# Substitutions in a minibinder against a DUF4406 domain-containing protein

The target was a DUF4406 domain-containing protein.

Target sequence: MKAMLSQPMGGKSDVEIVETRERAIAVLESKGYEVVNTLFTDEWYSSKSMAERGVVQVPLCFLAKSLENMSLCDAVYYCKGWEYARGCKIEHDAAVAYGLKIIYEEEN

Starting minibinder sequence: STLREQLQRAQEEFAQAKVEFADFLAEWRSQERVSPDAFQFADVDGMKFYYQSKIKDLAEEIAELKRLIAQ

Modelled complex:
Amino acid sequence: MKAMLSQPMGGKSDVEIVETRERAIAVLESKGYEVVNTLFTDEWYSSKSMAERGVVQVPLCFLAKSLENMSLCDAVYYCKGWEYARGCKIEHDAAVAYGLKIIYEEEN
Amino acid sequence: STLREQLQRAQEEFAQAKVEFADFLAEWRSQERVSPDAFQFADVDGMKFYYQSKIKDLAEEIAELKRLIAQ
Repeated sequence: MKAMLSQPMGGKSDVEIVETRERAIAVLESKGYEVVNTLFTDEWYSSKSMAERGVVQVPLCFLAKSLENMSLCDAVYYCKGWEYARGCKIEHDAAVAYGLKIIYEEEN
Repeated sequence: STLREQLQRAQEEFAQAKVEFADFLAEWRSQERVSPDAFQFADVDGMKFYYQSKIKDLAEEIAELKRLIAQ
């Protein structure tokens, strides 16, 4: 089983981002999921490649890759605050519409 | 010449890309956590890689153009 994280990033420190990610991965692994890597280090997403392909809306291109990664998954894990992040909301709508399992970070 | 014009354009693009990257990082750090338009992971990690690759490629282009002009 594979899962993807949907993680809001606005206004968060690097330490907070890493800790939130590590907690989410631990929860998903405890449930038997392999977490899909969402890092964008492939040359396909370099500025040169994007320019050659005529990409105009660069952030939307990365959202499209996030949705492509979601196609590999049985579940999506939504970190707290996801409902305020524009990309997380779009990913959530897609997960609901296409019937993926949805896991929410626990509230305290 | 064409080489000098290419070099000037590359230098201007390099300076602009650095400004844009700094502006992006500042926007990311200034976002309120409950903003309806807040960034998510793909926005941040992707845009960082995009700007870093752009700046690297322009630096290499500038170095090559300077080498060609010096011949």

All structures and binding effects described here were predicted computationally, and none was measured.

1. The first variant evaluated was P36M+F49N, which was predicted to be a looser binder than the starting design. Binder Phe49, in helix 2, had packed against target Phe40, Thr41, Asp42 and Tyr45, and the loop backbone at Pro36 had hydrogen-bonded to target Lys89. The variant could not be placed reliably. A small, polar asparagine would plausibly cover that patch poorly, although the two effects were not separated.

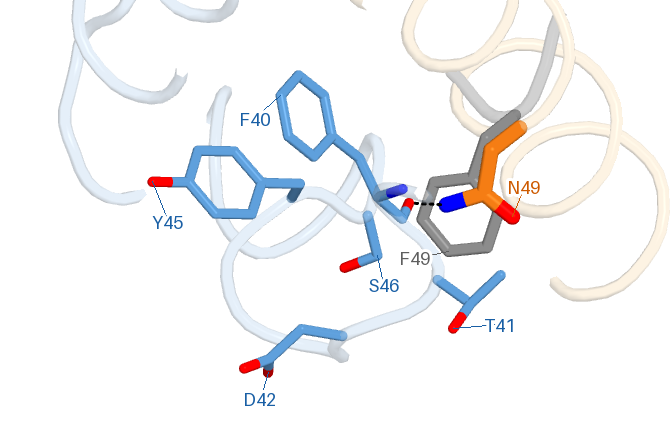
F49N is shown with the old side chain in gray, the new one in orange, and target Phe40, Thr41, Asp42, Tyr45 and Ser46 in blue. Throughout, dashed lines are the polar contacts of just the one model drawn; a bond that most other predictions lack is treated as absent in the text.

2. With R33P+D43E, the binder was predicted to bind more tightly, and this variant became the running best. Loop residue Arg33 gave up its salt bridge with target Glu16, and proline only grazed target Gly10 and Tyr84. In helix 2, Glu43 kept the salt bridge that aspartate had made with target Arg86, while binder Phe41 gained packing against target Arg21. A stiffer loop or a longer acidic side chain may have helped, but neither was isolated.

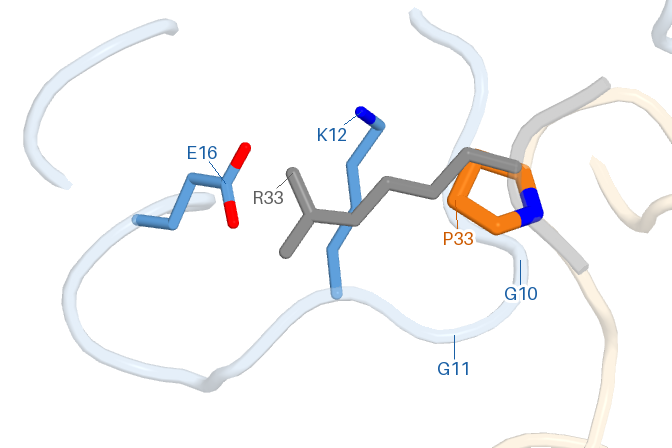
R33P is shown beside target Gly10, Gly11, Lys12 and Glu16.

3. The F49L variant was expected to bind the target more weakly than the running best. The aromatic ring had spanned target Phe40, Thr41, Asp42, Tyr45 and Ser46, whereas leucine reached only Phe40. Binder Ser53 also lost its packing against target Ser46. Hydrophobicity alone therefore seemed insufficient at position 49, where the target appeared to favor a broad, flat side chain.

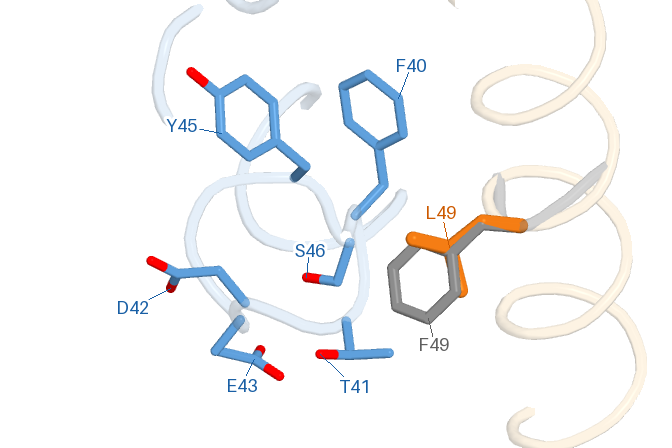
F49L is shown with target Phe40, Thr41, Asp42, Tyr45 and Ser46.

4. Here A38Q+E43Q lowered predicted binding. Ala38, in the binder loop, had rested on target Ala85 and shared a backbone hydrogen bond with target Arg86, the salt-bridge partner of binder Glu43. No dependable model of the complex emerged. Neutralizing the glutamate would remove the charge pairing, and glutamine might crowd position 38, so either substitution could have been responsible.

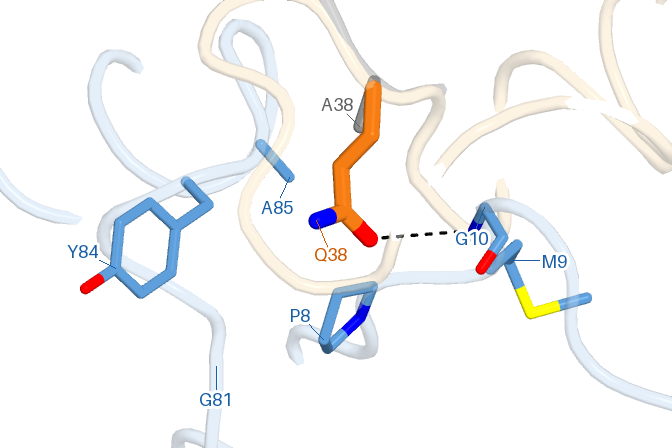
A38Q is shown near target Met9, Gly10, Tyr84 and Ala85.

5. There was reason to expect that F41V+K54V made binding much weaker. At the start of helix 2, Phe41 had packed against target Met9, Arg21, Thr38 and Leu39, with a backbone hydrogen bond to Gln7. Binder Lys54 had lain against target Ser47. The new binding geometry was uncertain. Valine probably could not fill the space left by the ring, though a contribution from K54V was not excluded.

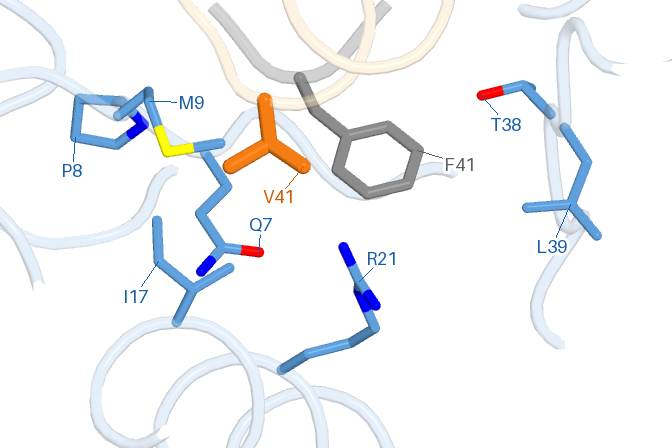
F41V is shown among target Gln7, Met9, Arg21, Thr38 and Leu39.

6. The substitution under evaluation was M47I, and the result was a looser predicted binder than the running best. Met47, in helix 2, had packed against target Val58, Pro59 and Phe62. Isoleucine kept the latter two but lost Val58, and new packing between binder Glu43 and target Pro59 did not compensate. The long, flexible methionine apparently fitted this hydrophobic patch better than a shorter, β-branched residue.

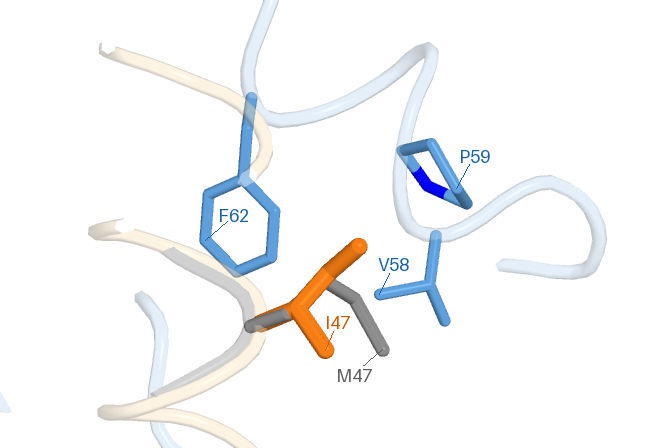
M47I is shown with target Val58, Pro59 and Phe62.

7. As for A42F+D45W, both in helix 2, the binder was modelled as binding more loosely. Phe42 retained the contact of alanine with target Phe40 and added target Ser66. Binder Asp45 had packed against target Leu39 and Phe40 and hydrogen-bonded to the Phe40 backbone, but tryptophan merely brushed target Met9, Ile17 and Phe40. The added bulk seemed to yield little close packing, although neither substitution could be blamed alone.

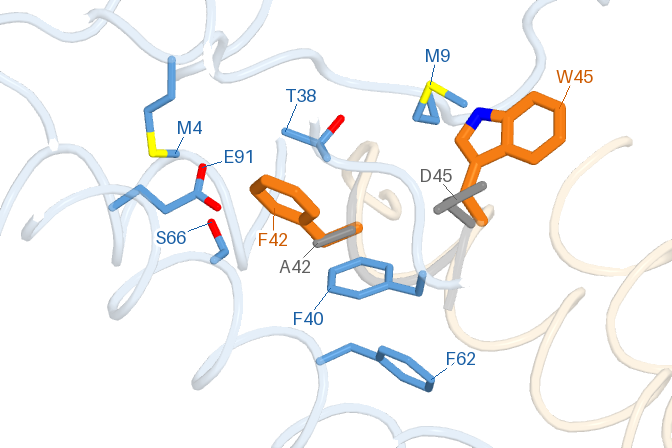
A42F+D45W is shown with target Met9, Thr38, Phe40, Phe62 and Ser66.

8. Compared with the running best, P36V+A42Y was expected to bind more weakly. Pro36 had made only glancing contact with target Tyr84, Arg86 and Lys89, while Ala42 had sat against target Phe40. The variant had no well-defined position on the target. A second setback involving an aromatic residue at 42 suggested limited room there, but removing proline could also have loosened the loop.

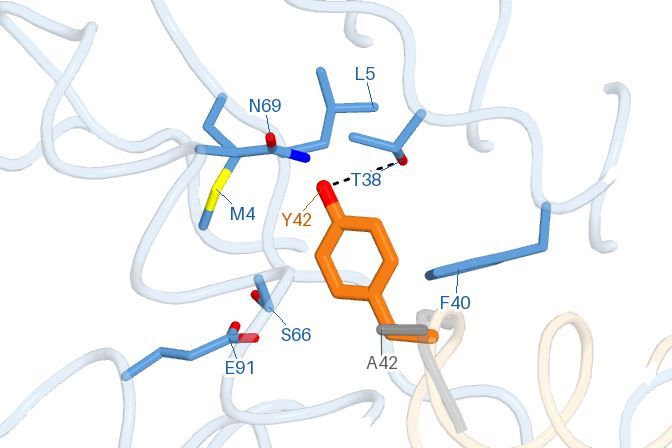
A42Y is shown near target Thr38, Phe40, Ser66 and Asn69.

9. In this variant, D45V+G46M sharply lowered predicted binding. Valine removed the carboxylate that had hydrogen-bonded to the backbone of target Phe40, and methionine replaced a helix 2 glycine lying just within reach of target Phe40 and Phe62. The complex could not be modelled with confidence. One possible explanation was that glycine allowed a close approach of the helix, which a long side chain obstructed.

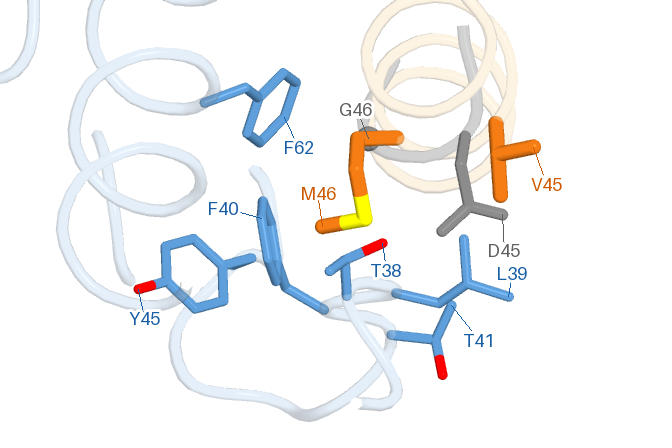
D45V+G46M is shown with target Leu39, Phe40, Tyr45 and Phe62.

10. The predictions gave reason to expect weaker binding from F41Q+V44Y. Gln41 kept the backbone hydrogen bond to target Gln7 and the packing against Met9, but hydrogen-bonded to Arg21 instead of packing against it, and lost Thr38 and Leu39. Binder Tyr44 touched target Met9, as valine had. Binder Trp28 and Asp45 also lost hydrogen bonds. Reduced nonpolar contact at 41 and a poor fit at 44 were both plausible causes.

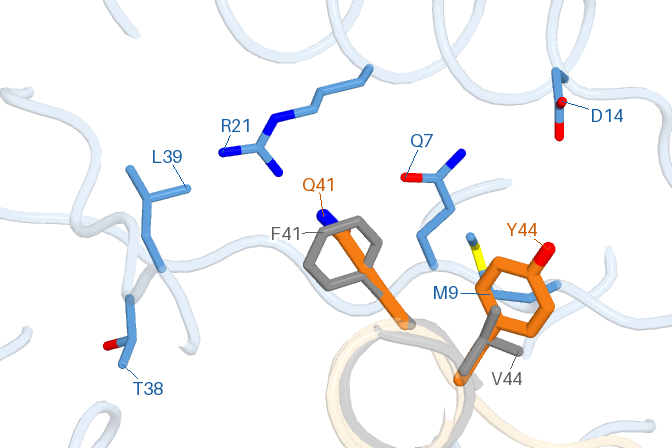
F41Q+V44Y is shown with target Gln7, Met9, Arg21, Thr38 and Leu39.

11. Evaluation of E32S+D45L gave a tighter predicted binder, which became the running best. In the loop, Ser32 only skimmed target Gly10, as glutamate had. Leu45 kept the packing against target Phe40 but gave up the hydrogen bond to its backbone and the contact with Leu39. These losses did not explain the gain. Leucine may have suited the aromatic neighbor better than a carboxylate, which is costly to desolvate, although E32S also removed a negative charge.

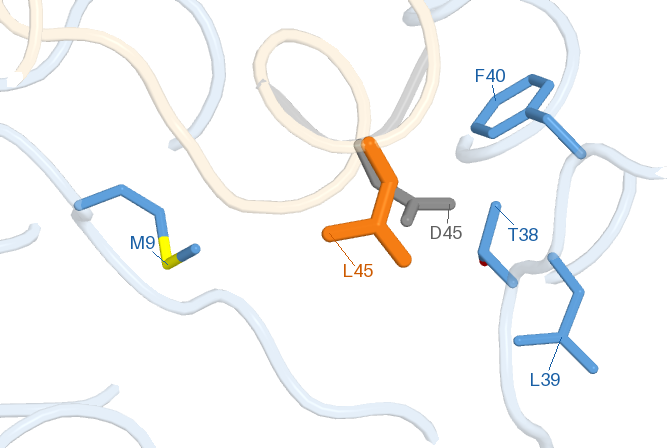
D45L is shown beside target Met9, Thr38, Leu39 and Phe40.

12. With Y50V, the binder was predicted to hold the target more loosely. Tyr50, in helix 2, had packed against target Ser47, Met50, Val58 and Phe62, and valine no longer reached Val58. Binder Met47 also lost contact with target Phe62, and binder Arg29 lost its hydrogen bond to the backbone of target Lys12. The large ring probably both covered the patch and supported neighboring packing.

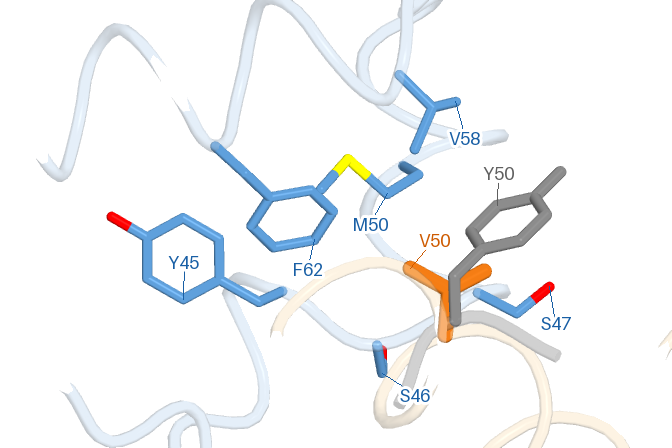
Y50V is shown with target Ser47, Met50, Val58 and Phe62.

13. The Q40D variant was expected to bind more tightly than the running best, and replaced it. Loop residue 40 stayed against target Gly87, but exchanged a hydrogen bond to target Glu91 for a normally unfavorable approach of like charges. Meanwhile, binder Asp37 gained a backbone hydrogen bond with target Tyr84 and a salt bridge with Lys89, and binder Pro33 settled against target Gly11. The benefit may thus have come from a repositioned loop, despite contacts lost by binder Trp28, Gln31 and Ala38.

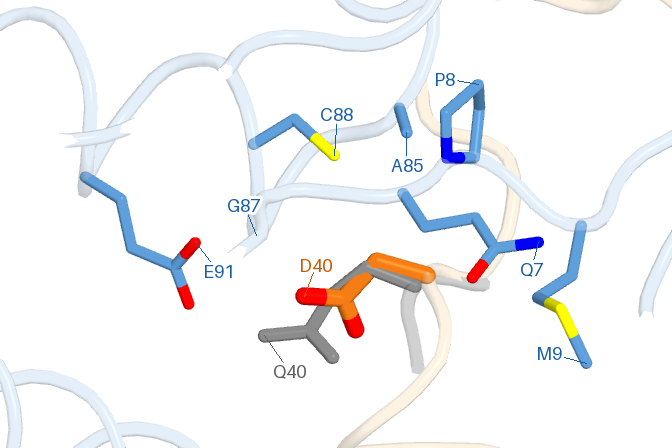
Q40D is shown near target Ala85, Gly87, Cys88 and Glu91.

14. Here F41Y+S53T kept predicted binding about steady, and was not carried forward. Tyr41 preserved the backbone hydrogen bond to target Gln7 and the packing against Gln7, Met9 and Arg21, and also reached Ile17. Further along helix 2, Thr53 met target Ser46 and the backbone of Ser47 as serine had. Both substitutions conserved the existing chemistry, an aromatic ring and a hydroxyl, which probably explained the tolerance.

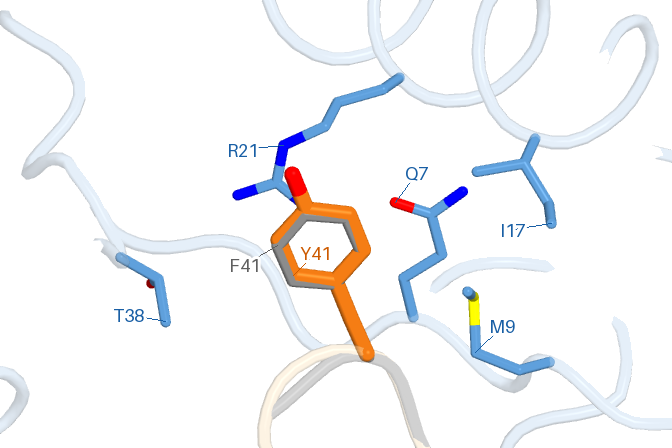
F41Y is shown among target Gln7, Met9, Ile17 and Arg21.

15. There were grounds to expect that V44L made binding much weaker. Both side chains packed against target Met9 from helix 2, so the local contact did not explain the effect. Elsewhere, binder Arg29 lost its salt bridge with target Asp14, and binder Pro33 and Asp37 lost their contacts with target Gly11 and Tyr84, respectively, while binder Trp28 and Gln31 gained packing against target Gly10. The different shape of leucine may have shifted how helix 1 and the loop were seated.

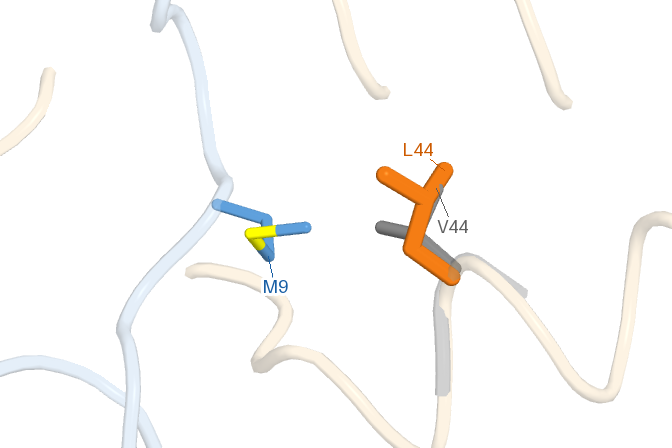
V44L is shown beside target Met9.

16. The variant evaluated next, S32D+E43D, was a looser predicted binder than the running best. Ser32 had lightly touched target Gly10 and Gly11, whereas aspartate made no persistent contact. Asp43 kept the salt bridge with target Arg86 but lost the packing of glutamate against target Pro59. Binder Asp37 also lost its bonds to target Tyr84 and Lys89. Although other contacts formed, the loop seemed to have adopted a less favorable arrangement.

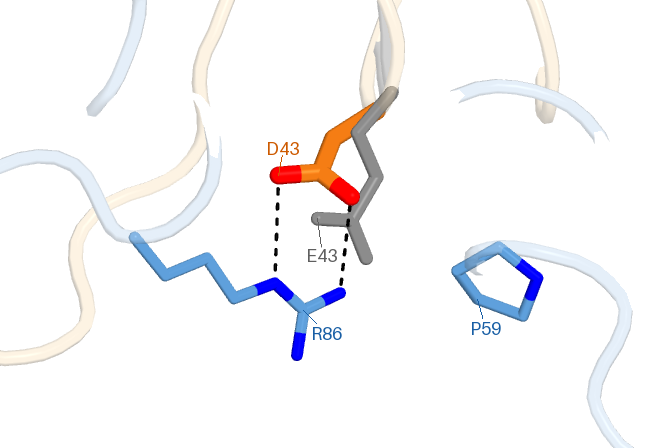
E43D is shown with target Pro59 and Arg86.

17. As for V34E+E43D, the binder was predicted to bind much like the running best, which was retained. In the loop, Glu34 packed against target Tyr84 as valine had. Asp43 again kept target Arg86 and lost Pro59, but this time the bonds of binder Asp37 survived. The comparison pointed to S32D as the likelier liability in the previous variant, unless V34E had offset a cost of E43D.

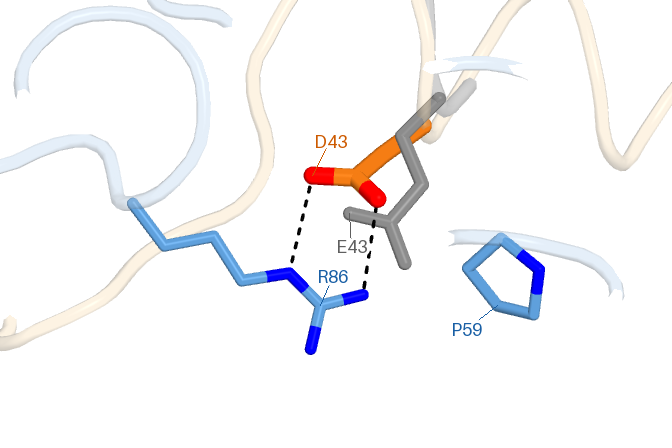
E43D is shown alongside target Pro59 and Arg86.

18. Relative to the running best, A38V+F41N was expected to bind more weakly. Val38 gained packing against target Gly10, Tyr84 and Ala85 but lost the backbone hydrogen bond to Arg86. Asn41 added hydrogen bonds to the backbone of target Leu5 and Gln7 but no longer packed against Arg21. The new contacts apparently did not make up for the aromatic ring, the backbone pairing, or both.

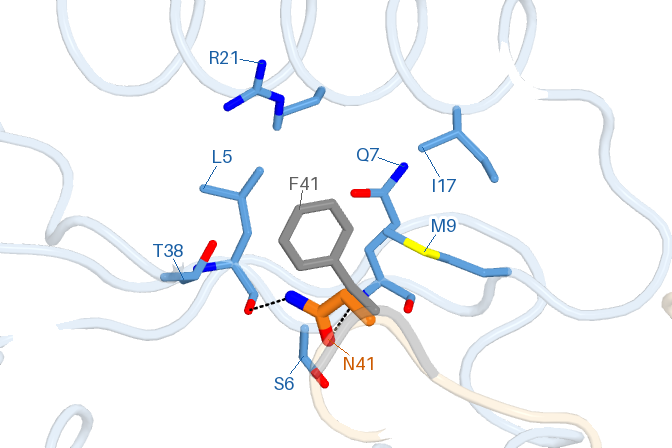
F41N is shown among target Leu5, Gln7, Met9 and Arg21.

19. There was reason to expect that S53T alone made binding neither appreciably stronger nor weaker, and the running best was kept. Like serine, threonine packed against target Ser46 and hydrogen-bonded to the backbone of Ser47, so its extra methyl group seemed to matter little. This also suggested that F41Y had been roughly neutral in variant 14.

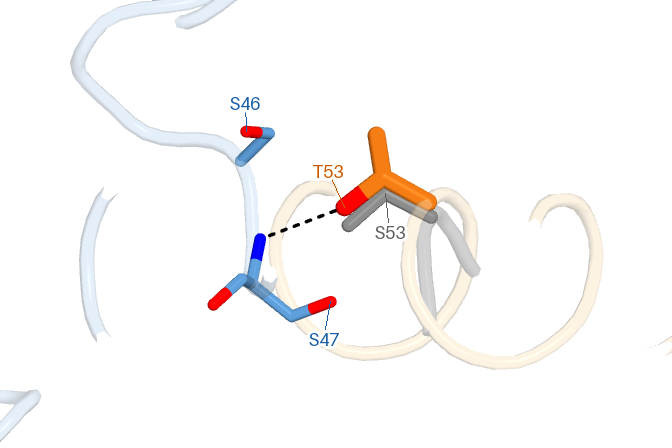
S53T is shown beside target Ser46 and Ser47.

The best design overall was variant 13, which carried E32S+R33P+Q40D+D43E+D45L. It was predicted to bind far more tightly than the starting design, and its interface was modelled with confidence.

Final sequence: STLREQLQRAQEEFAQAKVEFADFLAEWRSQSPVSPDAFDFAEVLGMKFYYQSKIKDLAEEIAELKRLIAQ

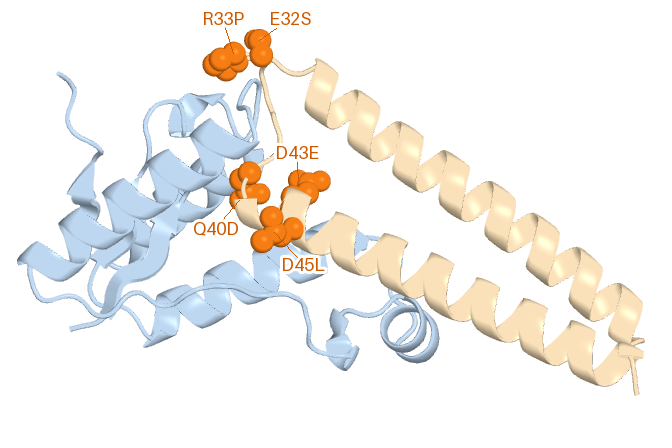
The final complex is shown with the target in pale blue, the binder in pale orange, and side chains that differ from the start as orange spheres.

Against this target, the predictions favored a helix 2 with well-fitted, largely nonpolar side chains. These were phenylalanine or tyrosine at 41 against target Met9 and Arg21, phenylalanine at 49 across target Phe40 and Tyr45, and methionine at 47 with tyrosine at 50 around target Val58. Valine was strongly preferred to leucine at 44. Paired substitutions gave less direct support for leucine at 45, small residues at 38, 42 and 46, and an acid at 43 facing target Arg86. Either serine or threonine served at 53.

In the loop, the predictions favored Asp40, together with Ser32 and Pro33, in an arrangement that paired the binder backbone with target Met9, Gly11, Tyr84 and Arg86 and brought binder Asp37 to target Lys89. Trp28 and Arg29 in helix 1 also contacted the target but were never varied. The changes to avoid were smaller replacements for the aromatic residues, isoleucine at 47 and leucine at 44, and, more tentatively, added bulk at the small positions or aspartate at 32.